Client: The target is the bacterial molybdopterin synthase sulfur carrier subunit: MPTVTLLYFANVAEKLGKREESRDVPQGCTPQCLRGTLMHDYRQVGEMFMHCRVAINEEFAADDQELKDGDVVALIPPVSGG

The starting antibody Fv is: VH: QVQLQESGPGLVKPSETLSLTCTVSGGSISNENVLWGWIRQPPGKGLEWIGSIDYSGSPSYNPSLKSRVTISVDTSKNQFSLKMNSMTAADTAVYYCARLEIKVLLHRPPSLQLVVDYWGQGTLVTVSS VL: QSALTQPPSVSGAPGQRVAISCTGSSANIGVLDYVHWYQQLPRTAPKLLIYGDDRRYSGVPDRFSGSQSGTSASLVITGLQPEDEADYFCQSDEGDTRILVFGTGTKVTVL

The two are predicted to dock like this:
């Protein structure tokens, strides 16, 4: 199973109480797969994961881009107005 | 390729409202990886960020200007706009519309950063009685 | 609103090295995050020069370099050329608030 580093920002990080975690993901997992897994595991954040953009190794990723071992994956919630 | 063009009046009376529009061409305003912003520069002085907005209409404003600034987006016209109330002589400046790109930077504390990667040519707005 | 502090002007002869400092003075956090740099040629809009402290934007010559240490950042121009005469601005965010802060600006004069 690939191991990735997940990075959380803004209100997602606040609700989770952490900004970073290491996670094993299924082989062939994509940003779409990741959002679903996180939504299931972290019900306190819930649907907010479905609205996150995903960046892999500093570049925004397509929803069907396969995660690989050692990837650094950022979950970027929508910008909130001030 | 992406081009930004400001339009609006060059002269505003004191206490009146400034209204500017930025037309985006060569790209779609409905780009979720960017923000659309307004930045001004008084003659011979520095740059001041006024505010920015995403394509869904969620704005952020400079706290020192927030009480009198409204930014909006019209995706059907590929435009975004600035309204600034209660103009004074101190508001005389070149006003730029801008595209802000979100940079994901991971080599120090991980951070999301905004950089201005496209600027309009700017429009001088003079506030004069 | 806090501003980033820059020297008002620096000068050098062609071929020389000049450096421009950018110092954080935020009352909230007091920490300079990533710093970005813009060049503004006379009577033109600014353009992005350096982002993420030290990463050159596309098309920027390698005589431009940047660095960051603590609450201070620096833009260095080596092999100074007449076309480098411009105003230079640093920029950062105030924390995670999406509030952009520009530096006070530095005029570079080529002697």
């Amino acid at each position: 199973m690939p191991t990735v580093t997940l990075l959380y920002f803004a209100n997602v990080a606040e609700k989770l109480g952490k900004r970073e975690e290491s996670r094993d993901v299924p082989q062939g997992c994509t940003p779409q797969c990741l959002r679903g897994t996180l939504m299931h595991d972290y019900r306190q954040v819930g649907e907010m994961f479905m609205h996150c953009r995903v960046a892999i190794n500093e570049e925004f990723a397509a929803d069907d881009q396969e995660l690989k071992d050692g990837d650094v994956v950022a979950l970027i919630p929508p910008v909130s107005g001030g | 390729q992406v081009q930004l063009q400001e339009s609006g009046p060059g002269l505003v009376k004191p206490s009146e409202t400034l209204s500017l529009t930025c037309t985006v061409s060569g790209g779609s305003i409905s780009n979720e990886n960017v923000l659309w912003g307004w930045i001004r520069q008084p003659p011979g002085k520095g740059l001041e960020w006024i505010g920015s907005i995403d394509y869904s209409g969620s704005p952020s404003y400079n706290p020192s200007l927030k009480s009198r600034v409204t930014i909006s987006v019209d995706t059907s016209k590929n435009q975004f706009s600035l309204k600034m109330n209660s103009m004074t002589a101190a508001d005389t400046a070149v006003y730029y519309c801008a595209r802000l790109e979100i940079k994901v930077l991971l080599h120090r504390p991980p951070s999301l950063q905004l950089v201005v990667d496209y600027w309009g040519q700017g429009t001088l707005v003079t506030v004069s009685s | 609103q806090s501003a980033l502090t820059q020297p008002p002007s620096v000068s050098g002869a062609p071929g020389q090295r000049v450096a421009i400092s950018c110092t954080g003075s935020s009352a909230n956090i007091g920490v300079l995050d990533y710093v970005h740099w813009y060049q503004q040629l006379p009577r033109t809009a600014p353009k992005l020069l350096i982002y993420g402290d030290d990463r050159r934007y596309s098309g920027v010559p390698d005589r431009f370099s940047g660095s960051q240490s603590g609450t201070s950042a620096s833009l260095v121009i080596t092999g100074l050329q007449p076309e480098d005469e411009a105003d230079y601005f640093c920029q950062s965010d105030e924390g995670d608030t999406r509030i952009l802060v520009f530096g006070t600006g530095t005029k570079v004069t080529v002697l």

Consultant: Every structure and binding outcome here is a prediction, not a measurement.

Client: Numbering each chain sequentially, what do heavy P110R and S111E do?

Consultant: The modelled interface is about as good as before. In CDR-H3, R110 keeps the proline's contact with target L7 and adds a salt bridge to target E20, while position 111 still only grazes target F9. The starting design remains the template, our best so far.

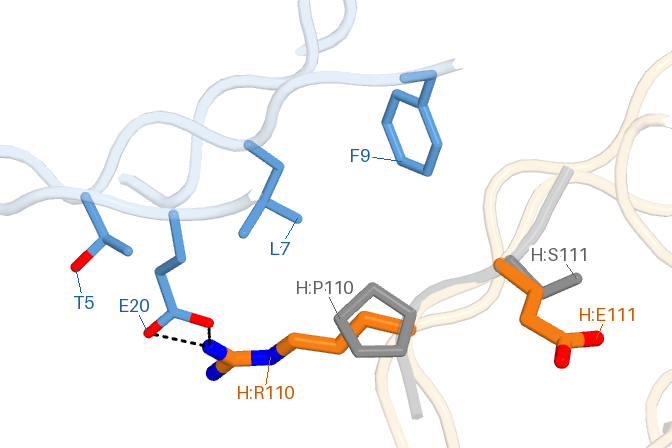
Heavy P110R and S111E near target L7, F9 and E20, with old side chains gray, new ones orange and target residues blue. These views use one predicted model apiece and draw its polar contacts as dashes; the text goes by what most predictions agree on, which may be fewer bonds.

Client: What about heavy L105D with light R55N?

Consultant: The calculation has no real preference, so the template stands. D105 brings a CDR-H3 negative charge near target E58, and N55 in CDR-L2 gives up the salt bridge to that glutamate. Both look costly, and heavy N33 also loses its hydrogen bond to target R53, so the contacts don't explain the tie.

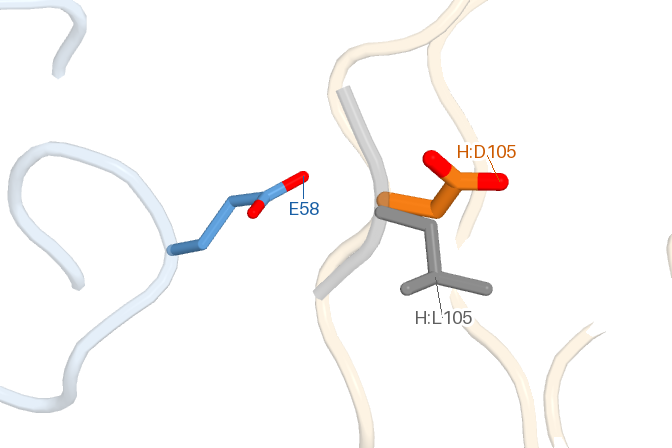
Heavy L105D beside target E58.

Client: And heavy L35Q with L106P?

Consultant: This candidate is expected to be a weaker binder. Q35 in CDR-H1 loosens the leucine's contact with target V79. In CDR-H3, L106 lies against target N57, E58 and V72, with a backbone hydrogen bond to E58. Proline, which has no amide hydrogen, keeps only the E58 packing. Either replacement could be responsible.

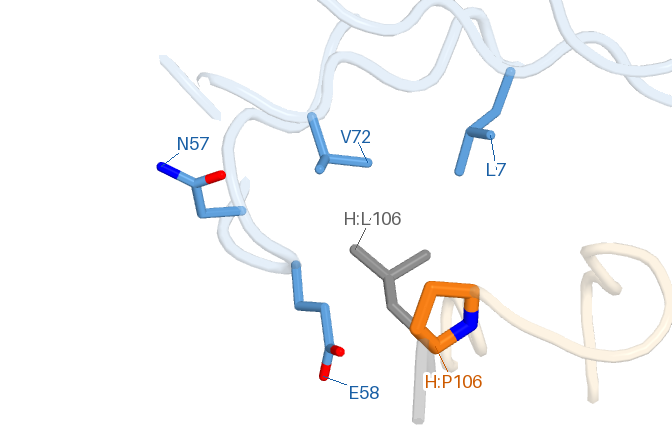
Heavy L106P with target L7, N57, E58 and V72.

Client: How do heavy N33M and P110L fare?

Consultant: The modelled interface deteriorates sharply. M33 in CDR-H1 touches target R53 and F60 but lacks the asparagine's hydrogen bond to R53. L110 still meets target L7, though it removes proline's constraint on the loop. Lost polar contact or lost rigidity might contribute.

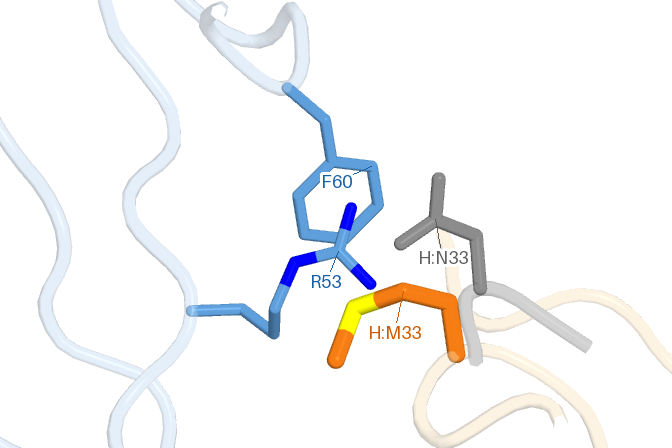
Heavy N33M beside target R53 and F60.

Client: What does heavy E32S do alone?

Consultant: It is favored by the calculation and enters the template. This CDR-H1 glutamate rests against target R53 and forms a salt bridge, whereas serine makes a hydrogen bond to it. Possibly a small, neutral partner suits this arginine because it costs less to strip of water.

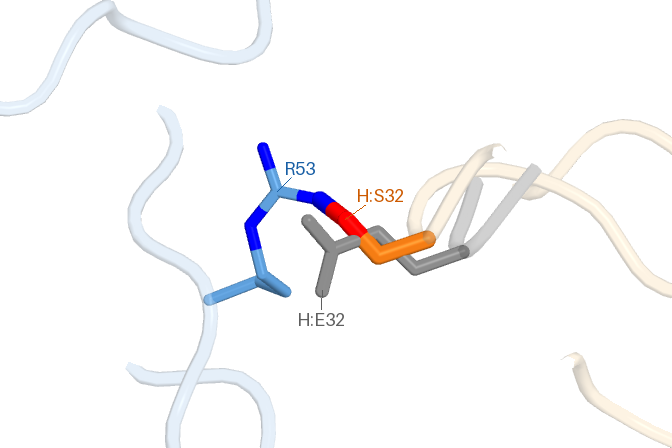
Heavy E32S beside target R53.

Client: And heavy L105S?

Consultant: The calculation disfavors it. Leucine and serine both only brush target E58, but neighboring heavy V104 loses contact with target A55. The effect may involve loop shape, although the earlier D105 candidate loses that contact too and holds level.

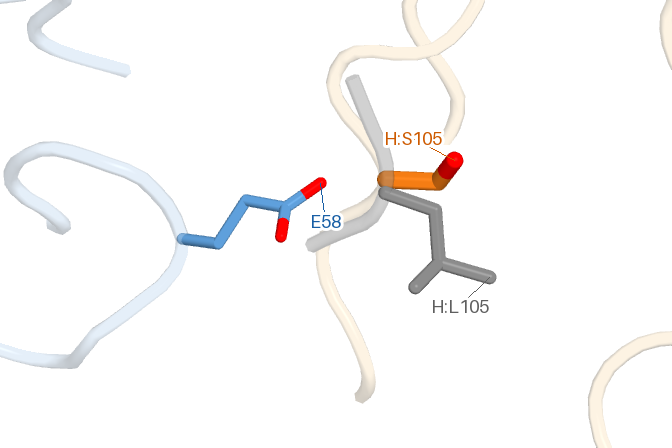
Heavy L105S near target E58.

Client: What happens with light R98N?

Consultant: Predicted binding is essentially unchanged, and the template keeps arginine. This CDR-L3 position trades packing against target V79 for a hydrogen bond to the backbone of target S80, while light D96 loses its salt bridge to target R19. The changes may offset each other.

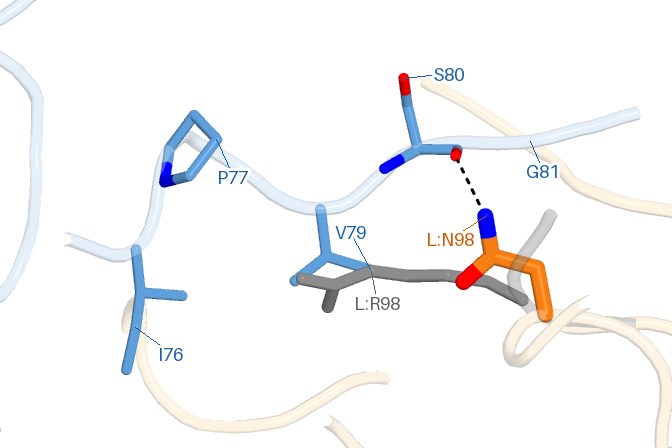
Light R98N near target V79, S80 and G81.

Client: How about heavy L105R with L106Y?

Consultant: The modelled interface deteriorates. R105 gains a salt bridge to target E58, and Y106 adds target L7 to the leucine's contacts. However, the antibody shifts, separating heavy V104 from target A55 and breaking heavy N33's hydrogen bond to target R53. The extra bulk may come at the expense of overall fit.

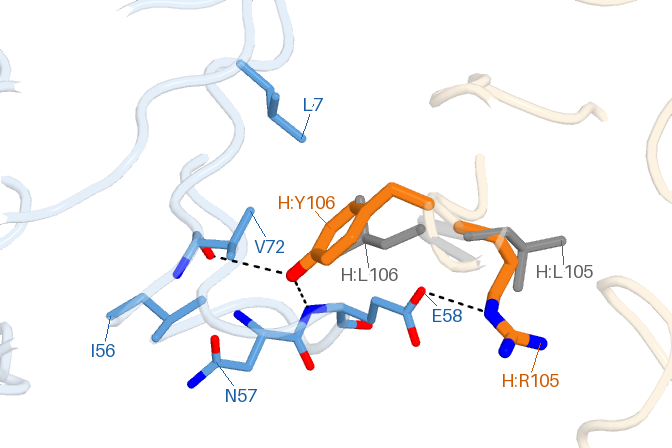
Heavy L105R and L106Y with target L7, N57, E58 and V72.

Client: And heavy I102S with light R98V?

Consultant: A weaker binder is expected. I102 in CDR-H3 packs against the ring of target F60, which serine scarcely reaches. Light V98 leaves target V79 and only skims S80 and G81. Shortening both side chains plausibly sacrifices too much nonpolar contact, despite new hydrogen bonds to the target's tail.

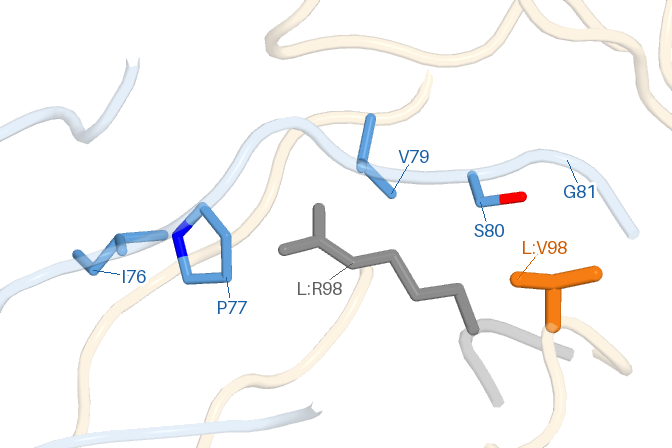
Light R98V near target V79, S80 and G81.

Client: What of heavy I102T with light R55K?

Consultant: The calculation rates this level with the template, which stays. T102 has only a light touch on target F60, while K55 preserves the salt bridge to target E58. Heavy L106 gains contact with target L7, perhaps compensating.

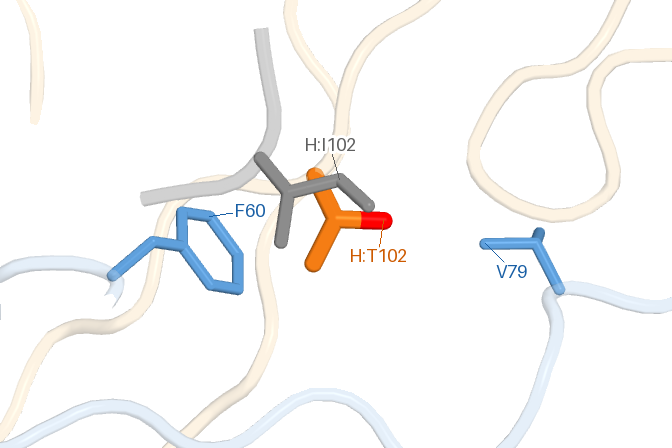
Heavy I102T near target F60 and V79.

Client: What do heavy S56R and L106H bring?

Consultant: This candidate is expected to be a stronger binder and becomes the template. R56 in CDR-H2 just reaches target P78, where serine has no stable contact. H106 retains the leucine's contacts, adds target L7 and makes a further hydrogen bond to the E58 backbone. Heavy V104 moves from target E58 to I76. A polar ring plausibly suits this partly greasy, partly polar patch, but neither replacement appears alone.

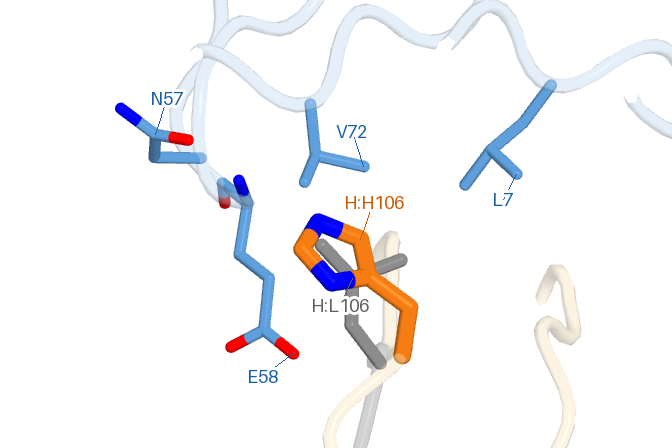
Heavy L106H with target L7, N57, E58 and V72.

Client: Then heavy N33Q with H106Y?

Consultant: The pair is strongly disfavored by the calculation. The longer Q33 touches target R53 and F60 without asparagine's hydrogen bond. Y106 still meets target L7, E58 and V72 but loses N57 and the hydrogen bonding to E58. Both sites may be sensitive to side-chain size.

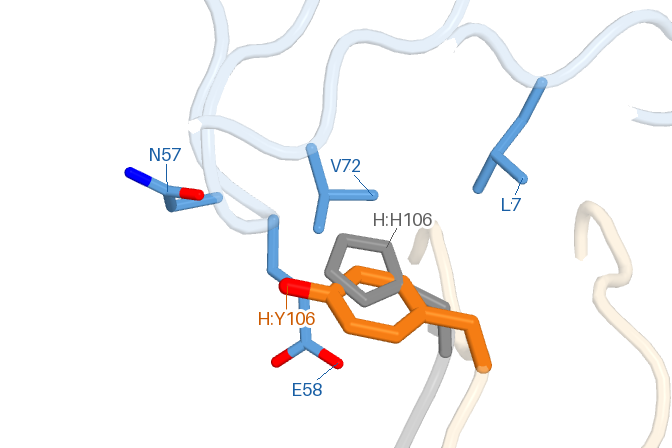
Heavy H106Y with target L7, N57, E58 and V72.

Client: And heavy L112F by itself?

Consultant: It is expected to be a much weaker binder. L112 in CDR-H3 lies against target F9 and I76, whereas phenylalanine keeps only F9. Hydrogen bonds from heavy H106 and H107 to target E58 also break, suggesting that the rigid ring fits poorly and displaces the loop.

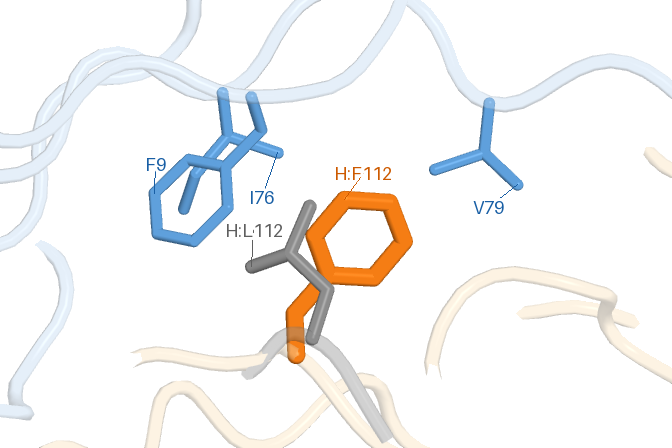
Heavy L112F near target F9, I76 and V79.

Client: What about heavy V104Y with H106Y?

Consultant: The modelled interface deteriorates severely. No reliable binding arrangement emerges, so the new contacts can't be read. In the template, V104 sits against target A55 and I76, with H106 nearby along target E58. Two tyrosines may overcrowd this surface.

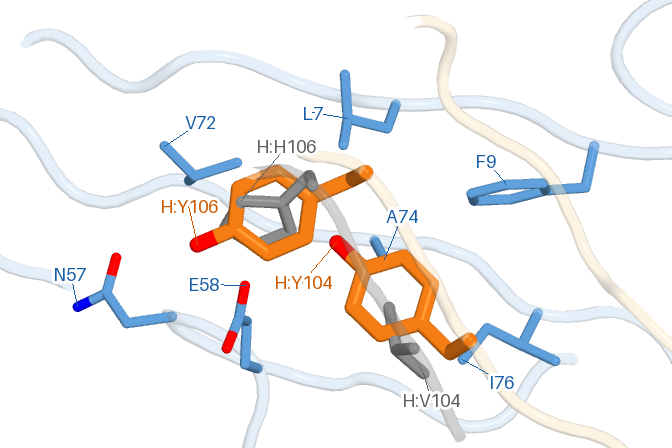
Heavy V104Y and H106Y with target L7, E58, V72, A74 and I76.

Client: And heavy V104M with S111A?

Consultant: The calculation disfavors this heavily. M104 extends beyond target A55 and I76 to E58, F60 and A74, while A111 only brushes target F9 and R19. Meanwhile, heavy H106 loses target N57 and its hydrogen bonds to E58. The longer methionine may gain its contacts by pushing the loop out of place.

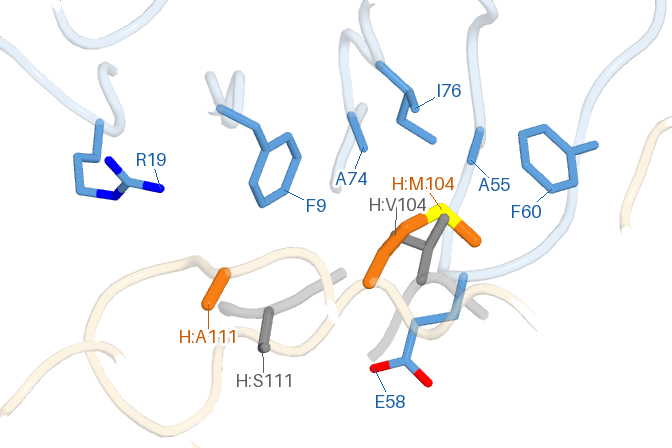
Heavy V104M and S111A with target F9, R19, A55, F60 and I76.

Client: What do light G30E and I99P do?

Consultant: The modelled interface improves, and both join the template. Neither position, in CDR-L1 and CDR-L3 respectively, holds a steady target contact before or after, and light D96 loses its salt bridge to target R19. Replacing glycine and adding proline could stiffen the loops, but the contacts offer no explanation.

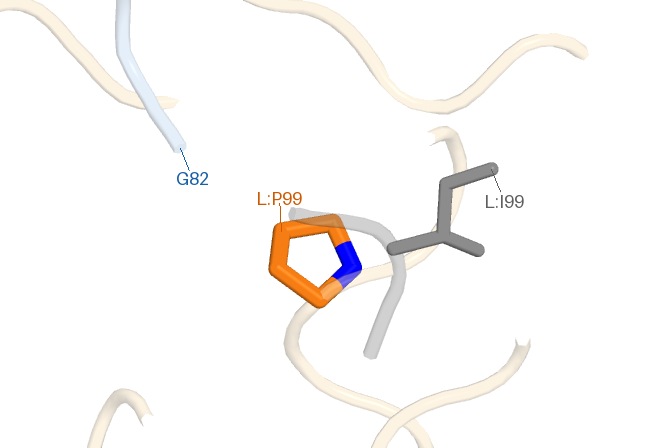
Light I99P and target G82.

Client: How about heavy S60H with I102F?

Consultant: A far weaker binder is expected, so the template stays. S60 in CDR-H2 rests against target G81, a contact histidine loses. F102 barely meets target F60, and heavy N33 loses its hold on that ring too. Either larger side chain may be a poor fit.

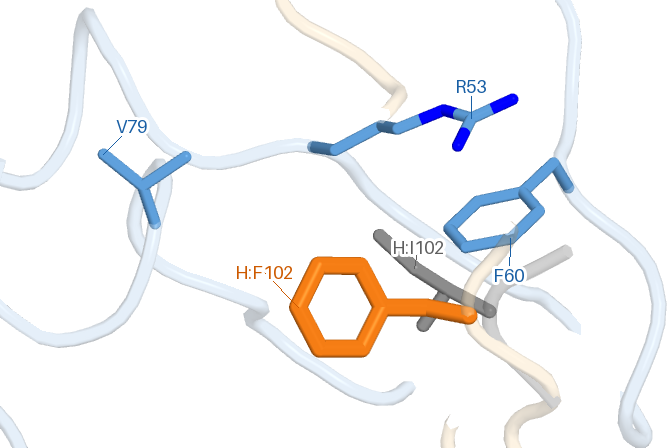
Heavy I102F near target R53, F60 and V79.

Client: Which design is best overall?

Consultant: The one carrying heavy E32S, S56R and L106H with light G30E and I99P. Its interface is confidently modelled, and it is expected to be a much stronger binder than the start.

Its sequence is: VH: QVQLQESGPGLVKPSETLSLTCTVSGGSISNSNVLWGWIRQPPGKGLEWIGSIDYRGSPSYNPSLKSRVTISVDTSKNQFSLKMNSMTAADTAVYYCARLEIKVLHHRPPSLQLVVDYWGQGTLVTVSS VL: QSALTQPPSVSGAPGQRVAISCTGSSANIEVLDYVHWYQQLPRTAPKLLIYGDDRRYSGVPDRFSGSQSGTSASLVITGLQPEDEADYFCQSDEGDTRPLVFGTGTKVTVL

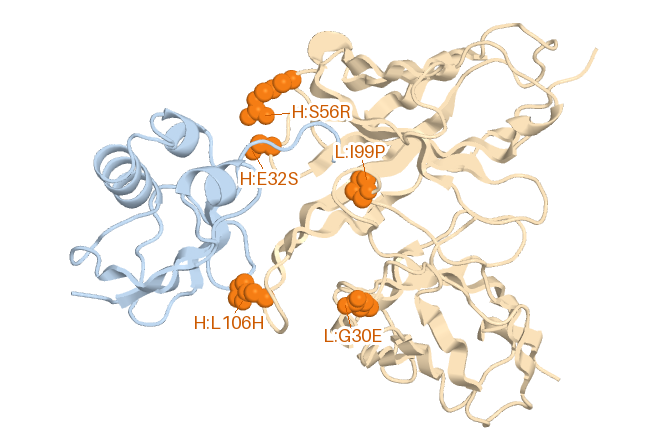
The final complex, with the target pale blue, the binder pale orange and side chains that differ from the start as orange spheres.

Client: So what does this target want from a binder?

Consultant: The predictions favor a closely fitted CDR-H3 with modest nonpolar side chains: heavy V104 on target A55 and I76, L112 on F9 and I76, I102 on F60, and P110 on L7 and F9. At heavy 106 they favor histidine, contacting target L7, E58 and V72 while its backbone hydrogen-bonds to E58.

Around that core, they favor serine over glutamate at heavy 32, and retain heavy N33 against target F60 and heavy L35, S52 and S60 at target G81. Light R55 pairs with target E58, though that salt bridge appears dispensable.

They disfavor phenylalanine at heavy 112 and serine at 105. Candidates with longer residues at heavy 33, bulkier ones at 102 or 104, or proline or tyrosine at 106 also fare poorly, although always alongside another replacement. Extra contacts and salt bridges are not enough: the calculation seems to reward keeping the loop seated.